Q: The target is a TPR repeat-containing protein from Chitinophaga, and the binder is an antibody Fv.

Target sequence: MLNMVLELSPNDGVAYNNRGYVKYKKNDLKEALKDIERAIKYYPANSYAFRNRALIYFAMKQPDKACVDLQRAIQLGFTPMYGNEVQELLEKHCLLNGTH

Starting design: VH: DVQLQESGPSLVKPSQTLSLTCSVTGDDIKYQLWSWIRKFPGNRLEYMGFVNNKGVTDYNPSLKSRISITRDTSKNQYYLDLNSVTTEDTATYYCANLDSGYWGQGTLVTVSA VL: DIVLTQSPATLSVTPGNSVSLSCRASQSVITALHWYQQKSHESPRLLIKYADELESGIPSRFSGSGSGTDFTLSINSVETEDFGMYFCQQGYRSPFTFGGGTKLEIK

Co-folded model of the target and the binder:
């Protein structure tokens, strides 16, 4: 389904975000990252795409990049739209606002 | 290519509202974050705020009670309103996309009696 | 607010020599630190984003490094077109903030 949507609308940032998340759930991390990077290219204000890329970076053992993306998701208004998940991940994994 | 252009008055009297428009061509503003930045005499840059595609704003706390950033996606324009200006608000004002690095040319606004 | 302190305030260099410009943050910004050049009568020009990612169209003599609180912009073999102001900017926490700038000038 998502592959066919992208064949018809190759610049659909929402479709890339959704396909990237599916690939992440299947542990196809490199291909998931490629899709999420395209999602951000076409829809850089999408807070959910940064949340998804952070999850991918955590799975790839790149927590610094994940933490930058989580903060970006907050800046883009993730919490009022989707709840506290990103805030909780920041608190758990990112030593809260650079208090290392 | 994306182009940003500021427009508005170059002279504003103290206590008045400074109102500026940013016109964007070459991209649709509904998918991006669009910011206002000002540069004071002496080369100090200050982030003023942004607005996103859902109307969510972020304002520098130093300006919170005075600033409003709005958008009109049908005109592909962003707006800055800064209330109750003083001579301390004299600066060059830029609209910018800080993620892509596109900036307008800047407009000097002088606050003077 | 996260304060960015740039040093030196002015850096005089003979073209062909290499320089390093420093930006120090008052608290960690991880890698969310960006570098701009601004020449007289021009708008700021993004050079480096996320500490070390060179923007498209920026000459490879520019490079960035650092993470956390200490960041460096390096210019290898300075050219006459490189003279002007350089600013760092953090995008980690609102309000986003800029450093006070380093003026790169001909020796």
């Amino acid at each position: 389904m998502l592959n066919m949507v992208l064949e018809l609308s190759p610049n659909d940032g929402v479709a890339y975000n959704n396909r990237g998340y599916v690939k992440y759930k299947k542990n196809d991390l490199k291909e998931a990252l490629k899709d999420i990077e395209r999602a951000i290219k076409y829809y850089p204000a999408n807070s959910y795409a940064f949340r998804n890329r952070a999850l991918i970076y955590f799975a790839m053992k790149q927590p610094d990049k994940a933490c930058v993306d989580l903060q970006r998701a907050i800046q883009l208004g993730f919490t009022p739209m989707y709840g506290n998940e990103v805030q909780e991940l920041l608190e758990k994994h990112c030593l809260l606002n650079g208090t290392h | 290519d994306v182009q940003l252009q500021e427009s508005g008055p170059s002279l504003v009297k103290p206590s008045q509202t400074l109102s500026l428009t940013c016109s964007v061509t070459g991209d649709d503003i509904k998918y991006q974050l669009w910011s206002w930045i000002r540069k004071f005499p002496g080369n100090r840059l200050e982030y003023m705020g942004f607005v996103n595609n859902k109307g969510v704003t972020d304002y520098n706390p130093s300006l919170k009670s005075r600033i409003s950033i709005t958008r009109d996606t049908s005109k592909n324009q962003y707006y800055l309103d800064l209330n109750s200006v003083t001579t301390e608000d004299t600066a060059t004002y830029y609209c910018a996309n800080l993620d892509s690095g596109y900036w307008g040319q800047g407009t000097l606004v002088t606050v003077s009696a | 607010d996260i304060v960015l302190t740039q040093s030196p305030a002015t850096l005089s260099v003979t073209p062909g020599n290499s320089v390093s410009l420093s930006c120090r943050a008052s608290q960690s910004v991880i890698t969310a630190l960006h570098w701009y050049q601004q020449k007289s009568h021009e708008s700021p020009r993004l050079l480096i984003k996320y500490a070390d990612e060179l923007e498209s169209g920026i000459p490879s003599r520019f490079s960035g490094s650092g993470s956390g609180t200490d960041f460096t912009l390096s210019i290898n073999s300075v050219e006459t077109e490189d003279f002007g102001m350089y600013f760092c900017q953090q995008g980690y926490r609102s309000p986003f903030t800029f450093g006070g700038g380093t003026k790169l000038e001909i020796k």

Numbering each chain sequentially, how does the antibody sit?

A: Every structure and outcome here is computed, with no binding measurements behind it. Heavy-chain Y31, Q32 and N53 meet the target's Y43–A45 loop, while heavy-chain L33, N52 and K54 cover target L76 and M81. Heavy-chain D99 forms a salt bridge with target R72. Light-chain I30, Y50, Y92 and F96 line the target helix bearing D64, V68, Q71 and Q75, and light-chain R93 hydrogen-bonds to target N97.

Q: Can you tell me if heavy-chain Y31K/light-chain Y50R is predicted to make it a weaker binder?

A: Not weaker, just about equivalent in prediction, so the start remains the parent. Heavy-chain K31 still rests against target Y43 but loses the backbone hydrogen bond to target A45. Light-chain R50 trades packing on target V68 for a like-charged neighbour, target R72. The pose shifts, and new contacts between heavy-chain F50 and target G77 and P80 may offset the losses.

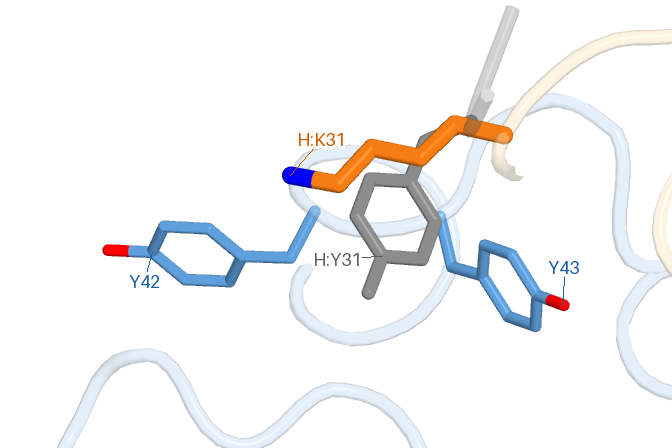
Heavy-chain Y31K beside target Y42 and Y43, with the old side chain gray, the new one orange and target residues blue. Only one of the repeated predictions is pictured each time, with dashes for its possible hydrogen bonds; the text counts only contacts that most of the models share.

Q: Suppose heavy-chain D99S/light-chain Y50V were present. Would the modelled binder become poorer?

A: Yes, a far poorer one is predicted, with no reliable pose. Serine cannot keep the salt bridge to target R72, and valine may fall short of target V68. Either could matter.

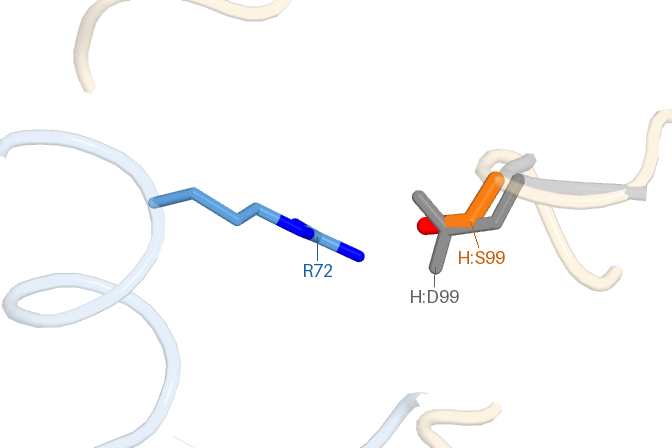
Heavy-chain D99S near target R72, overlaid on the parent's pose.

Q: Would heavy-chain Q32G/light-chain R93K be predicted to bind weaker than the parent, or stronger?

A: Much weaker, by prediction, and no dependable pose emerges. Glycine removes the side chain lying against target P44 and may loosen the antibody loop. Lysine may miss the hydrogen bond to target N97.

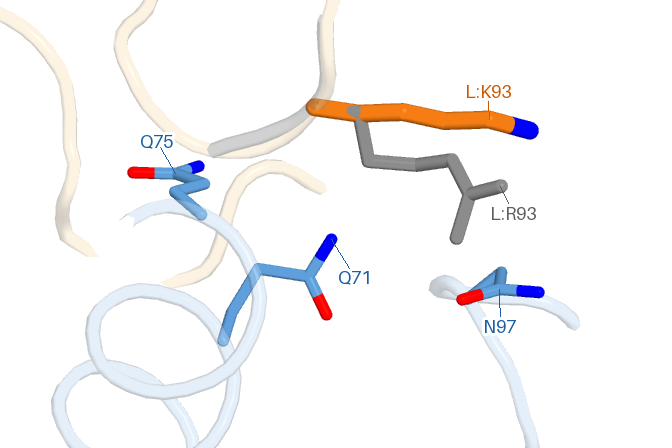
Light-chain R93K on the parent's pose, with target Q71, Q75 and N97.

Q: How would you characterise the impact of light-chain R93K/F96W on the bound state?

A: It is predicted to be stabilised, and this variant becomes the parent. Light-chain K93 gives up target N97. The larger ring of light-chain W96 keeps target Q75, reaches target R72 and, having an NH that phenylalanine lacks, hydrogen-bonds to that glutamine. Tryptophan looks like the helpful edit, though it is never tested alone.

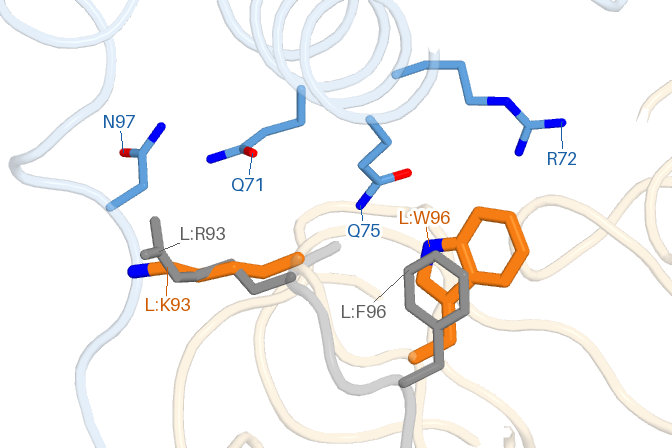
Light-chain R93K/F96W with target Q71, R72, Q75 and N97.

Q: Does heavy-chain V56L/light-chain Y92L weaken the computed binding?

A: No, predicted binding is equivalent, and the parent stays. Heavy-chain 56 only grazes the target either way. Light-chain L92 preserves tyrosine's packing on target V68 and Q71 and its backbone bond to target Q75, suggesting that the ring is dispensable.

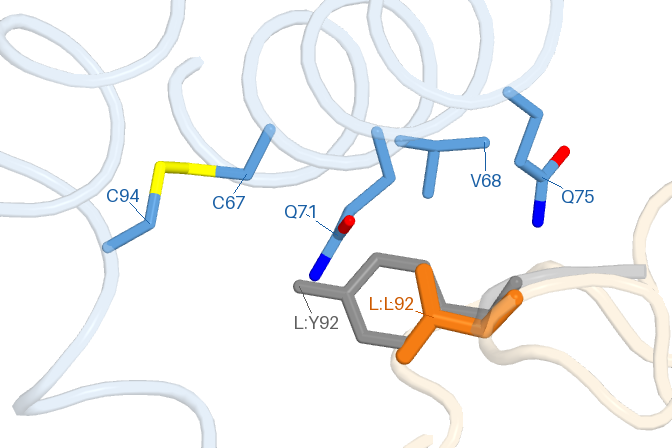
Light-chain Y92L among target C67, V68, Q71 and Q75.

Q: With heavy-chain Y31E/light-chain Y92D, would a poorer binder be expected?

A: Yes, far poorer by prediction, without a trustworthy pose. Tyrosines that covered target Y43, V68 and Q71 become acids, which are probably costly to shield from water on those surfaces.

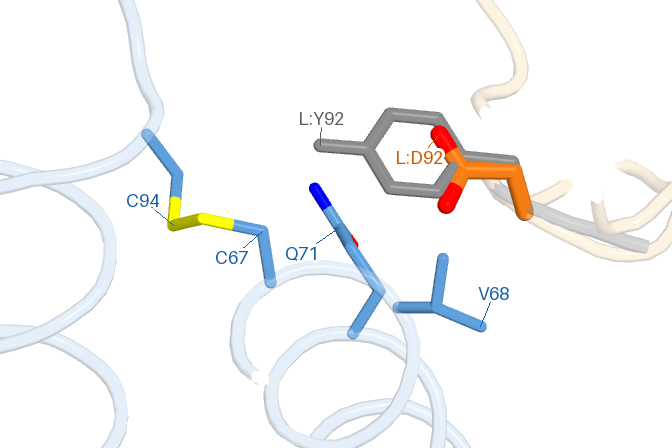
Light-chain Y92D placed on the parent's pose, near target C67, V68 and Q71.

Q: Is heavy-chain F50V/light-chain Y92W expected to bind weaker or stronger?

A: Far weaker, the prediction says, and its placement is uncertain. Valine may leave a gap where heavy-chain F50 meets target Q75 and L76, while tryptophan may crowd target V68 and Q71.

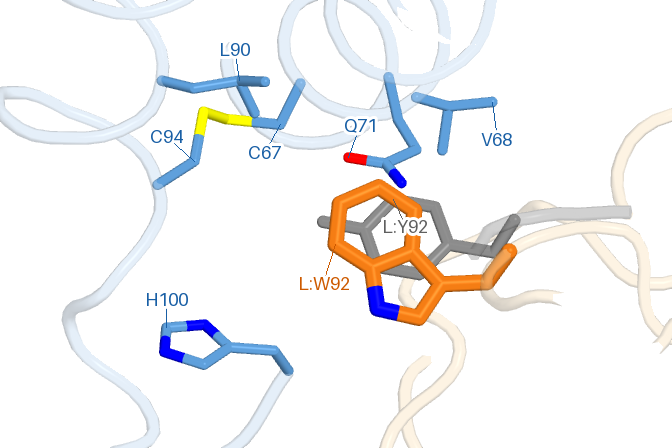
Light-chain Y92W with target C67, V68, Q71, L90, C94 and H100.

Q: What does heavy-chain Y31A/L33M do to the bound state?

A: The modelled state is greatly destabilised, with no convincing pose. Alanine removes the ring against target Y43, and flexible methionine may fit target L76 less snugly than leucine.

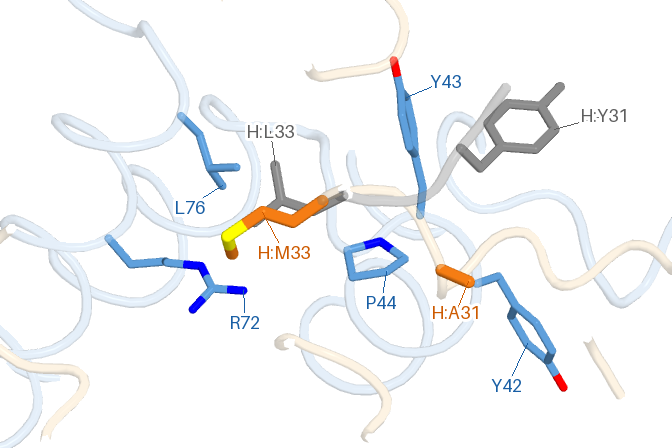
Heavy-chain Y31A/L33M superimposed on the parent's pose, with target Y42, Y43, P44, R72 and L76.

Q: I wonder whether heavy-chain Y31R/K54V with light-chain I30L is predicted to make a weaker binder.

A: Stronger, in fact, by prediction, and all three carry forward. Heavy-chain R31 keeps target Y43 and exchanges the backbone bond with target A45 for one to the backbone of target Y42. Heavy-chain V54 meets target M81 as lysine did, but without bringing a charge to that greasy side chain. Light-chain L30 adds target N97 to its contacts with target D64 and V68. Hydrogen bonds around target Q75 also rearrange: heavy-chain N52 and light-chain G91 gain them, and light-chain W96 loses its own. No single edit can take the credit.

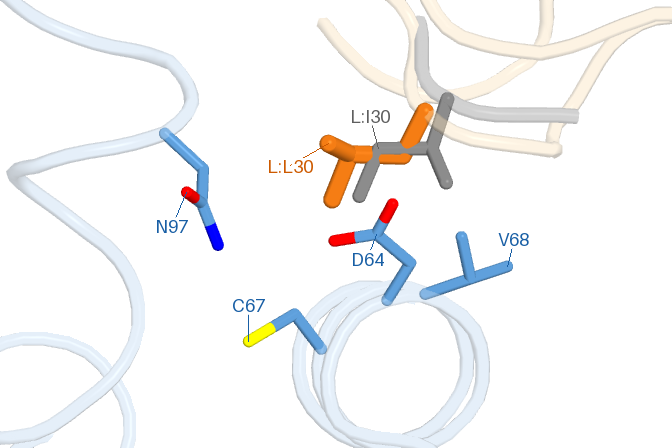
Light-chain I30L beside target D64, C67, V68 and N97.

Q: Suppose heavy-chain R31H/light-chain A32L were present. Would predicted binding suffer?

A: Yes, it is expected to suffer greatly. Histidine keeps target Y43 but drops the bond to target Y42. Light-chain 32 moves from target V68 to target Q71, I74 and Q75 in a different pose, perhaps because leucine cannot fit where alanine sat.

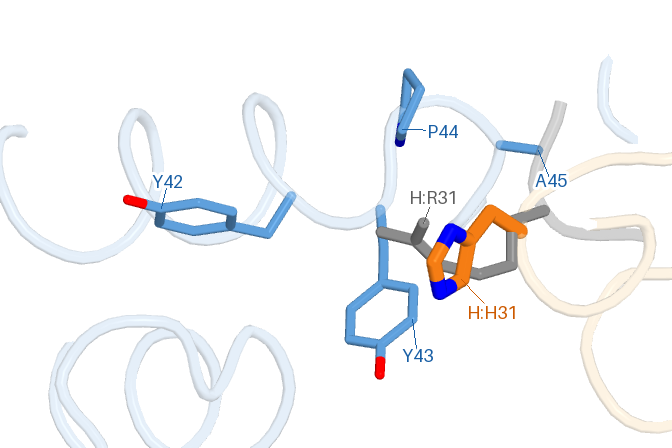
Heavy-chain R31H with target Y42, Y43, P44 and A45.

Q: Is heavy-chain N53P/light-chain Y92F modelled as weaker than the parent, or stronger?

A: Stronger, by prediction, making it the new parent. Heavy-chain 53 gives up its hydrogen bond and packing at target A45 to lie against target L76, a plausible partner for proline's nonpolar ring. Light-chain F92 retains its packing and backbone bond at target Q71, leaves target V68 and Q75, and picks up target L96. Better hydrophobic matching may explain the gain.

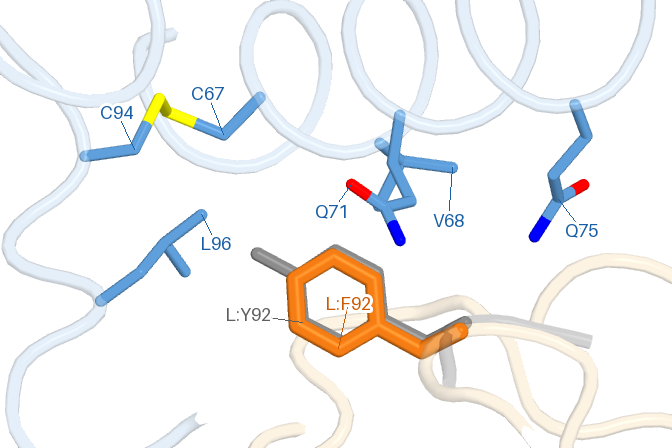
Light-chain Y92F among target V68, Q71, Q75 and L96.

Q: How does heavy-chain L33I/V56Q affect the bound state?

A: Its computed stability is essentially unaltered, so neither edit is kept. Isoleucine holds target L76 and adds target Q75, and glutamine settles against target P80, which valine only brushed. Heavy-chain R31 loses its packing on target Y43, possibly cancelling those gains.

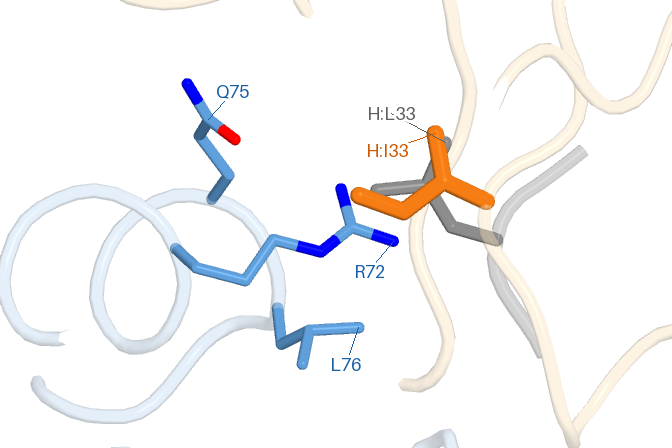
Heavy-chain L33I beside target R72, Q75 and L76.

Q: Might heavy-chain V56Q/light-chain S94D be expected to make a weaker binder?

A: Just an equivalent one, in prediction, and the parent stands. Glutamine again reaches target P80, apparently to little benefit. Light-chain 94 makes no lasting contact as either residue.

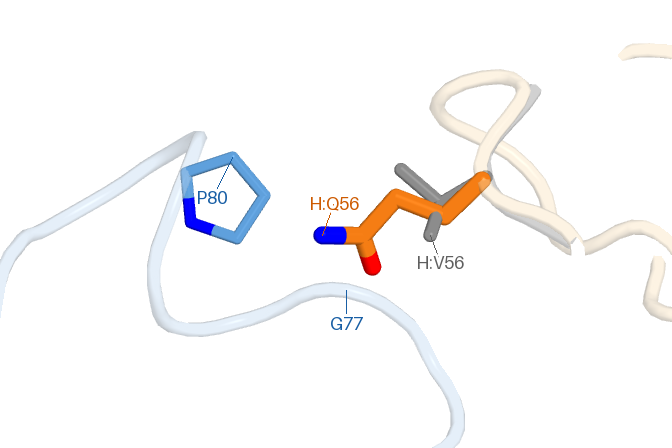
Heavy-chain V56Q near target G77 and P80.

Q: Is heavy-chain L33F/D99E with light-chain Y50D predicted to give a poorer binder?

A: Yes, a much poorer one is expected. Phenylalanine keeps target L76 and adds target Q75, but heavy-chain E99 loses the salt bridge to target R72 despite retaining the charge, suggesting that geometry matters. Light-chain D50 hardly reaches target V68, which tyrosine covered.

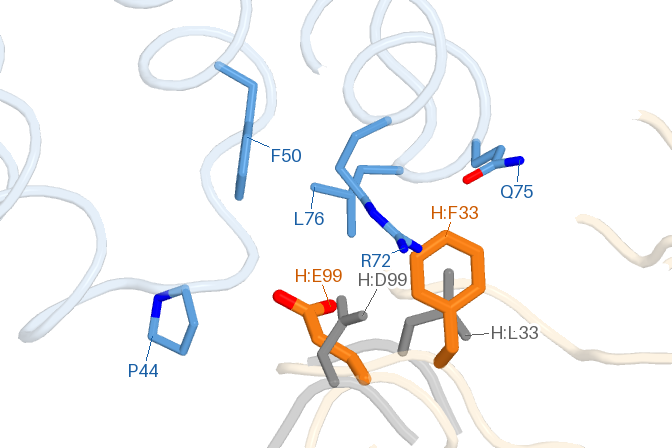
Heavy-chain L33F/D99E with target P44, F50, R72, Q75 and L76.

Q: Would heavy-chain N52G/D99S be predicted to bind weaker or stronger?

A: Far weaker, as modelled. Glycine forfeits the hydrogen bond to target Q75's backbone and the packing on target L76, while serine loses the salt bridge to target R72. The pose shifts, also separating heavy-chain P53 from target L76 and breaking light-chain G91's bond to target Q75.

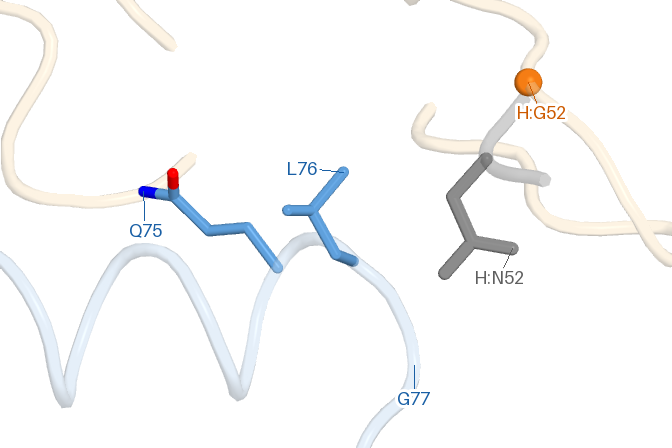
Heavy-chain N52G beside target Q75, L76 and G77.

Q: What is the impact of heavy-chain V56W/light-chain Y50L on the bound state?

A: Its predicted stability is about unchanged, and the parent is retained. Tryptophan gains packing on target P80, while leucine only skims target V68. Either the changes balance or neither contact matters much.

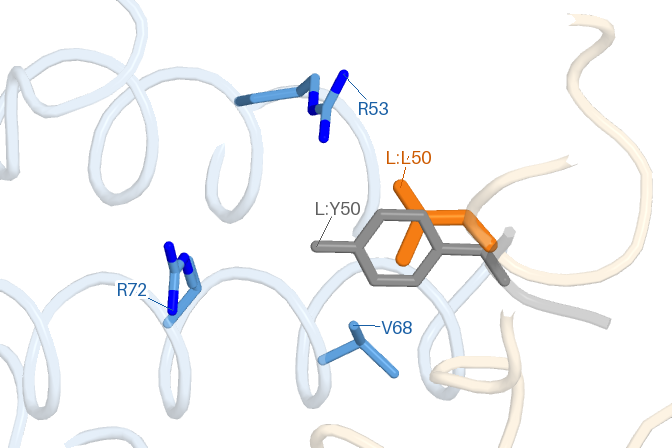
Light-chain Y50L with target R53, V68 and R72.

Q: Which design comes out best?

A: The one carrying heavy-chain Y31R/N53P/K54V and light-chain I30L/Y92F/R93K/F96W. It is predicted to bind far better than the start, with a confidently modelled interface.

Final design: VH: DVQLQESGPSLVKPSQTLSLTCSVTGDDIKRQLWSWIRKFPGNRLEYMGFVNPVGVTDYNPSLKSRISITRDTSKNQYYLDLNSVTTEDTATYYCANLDSGYWGQGTLVTVSA VL: DIVLTQSPATLSVTPGNSVSLSCRASQSVLTALHWYQQKSHESPRLLIKYADELESGIPSRFSGSGSGTDFTLSINSVETEDFGMYFCQQGFKSPWTFGGGTKLEIK

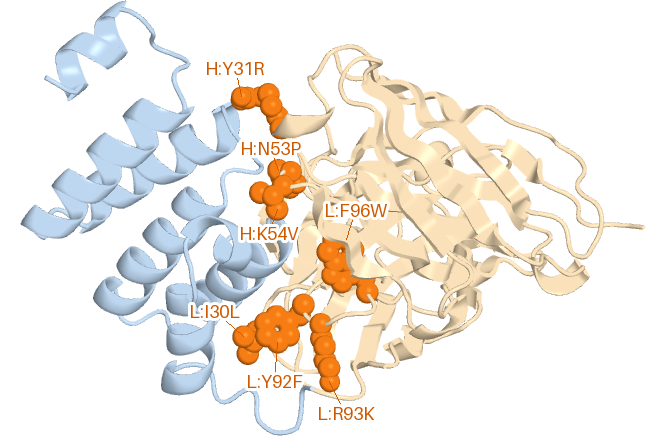
The final complex, with the target pale blue, the binder pale orange and side chains that differ from the start as orange spheres.

Q: What does this target want from a binder?

A: The predictions favor nonpolar packing around a few well-placed polar contacts, although grouped edits make each position's role an inference. On the heavy chain, the polar anchors are D99 against target R72, N52 at target Q75's backbone, and R31 at target Y42 and Y43. Compact heavy-chain L33, P53 and V54 cover target L76 and M81.

Aromatic heavy-chain F50 and light-chain W96 flank target Q75. Light-chain L30 and small A32 suit target V68, and light-chain F92 suits target Q71 and L96, with leucine also tolerated there. Heavy-chain 56 accepts varied side chains without evident gain.

The predictions argue against replacing heavy-chain D99, since every variant doing so fares far worse. Large losses also accompany glycine at heavy-chain 32 or 52, valine at heavy-chain 50, methionine or phenylalanine at heavy-chain 33, and glutamate, alanine or histidine at heavy-chain 31. On the light chain, the same caution applies to leucine at 32, valine or aspartate at 50, and aspartate or tryptophan at 92.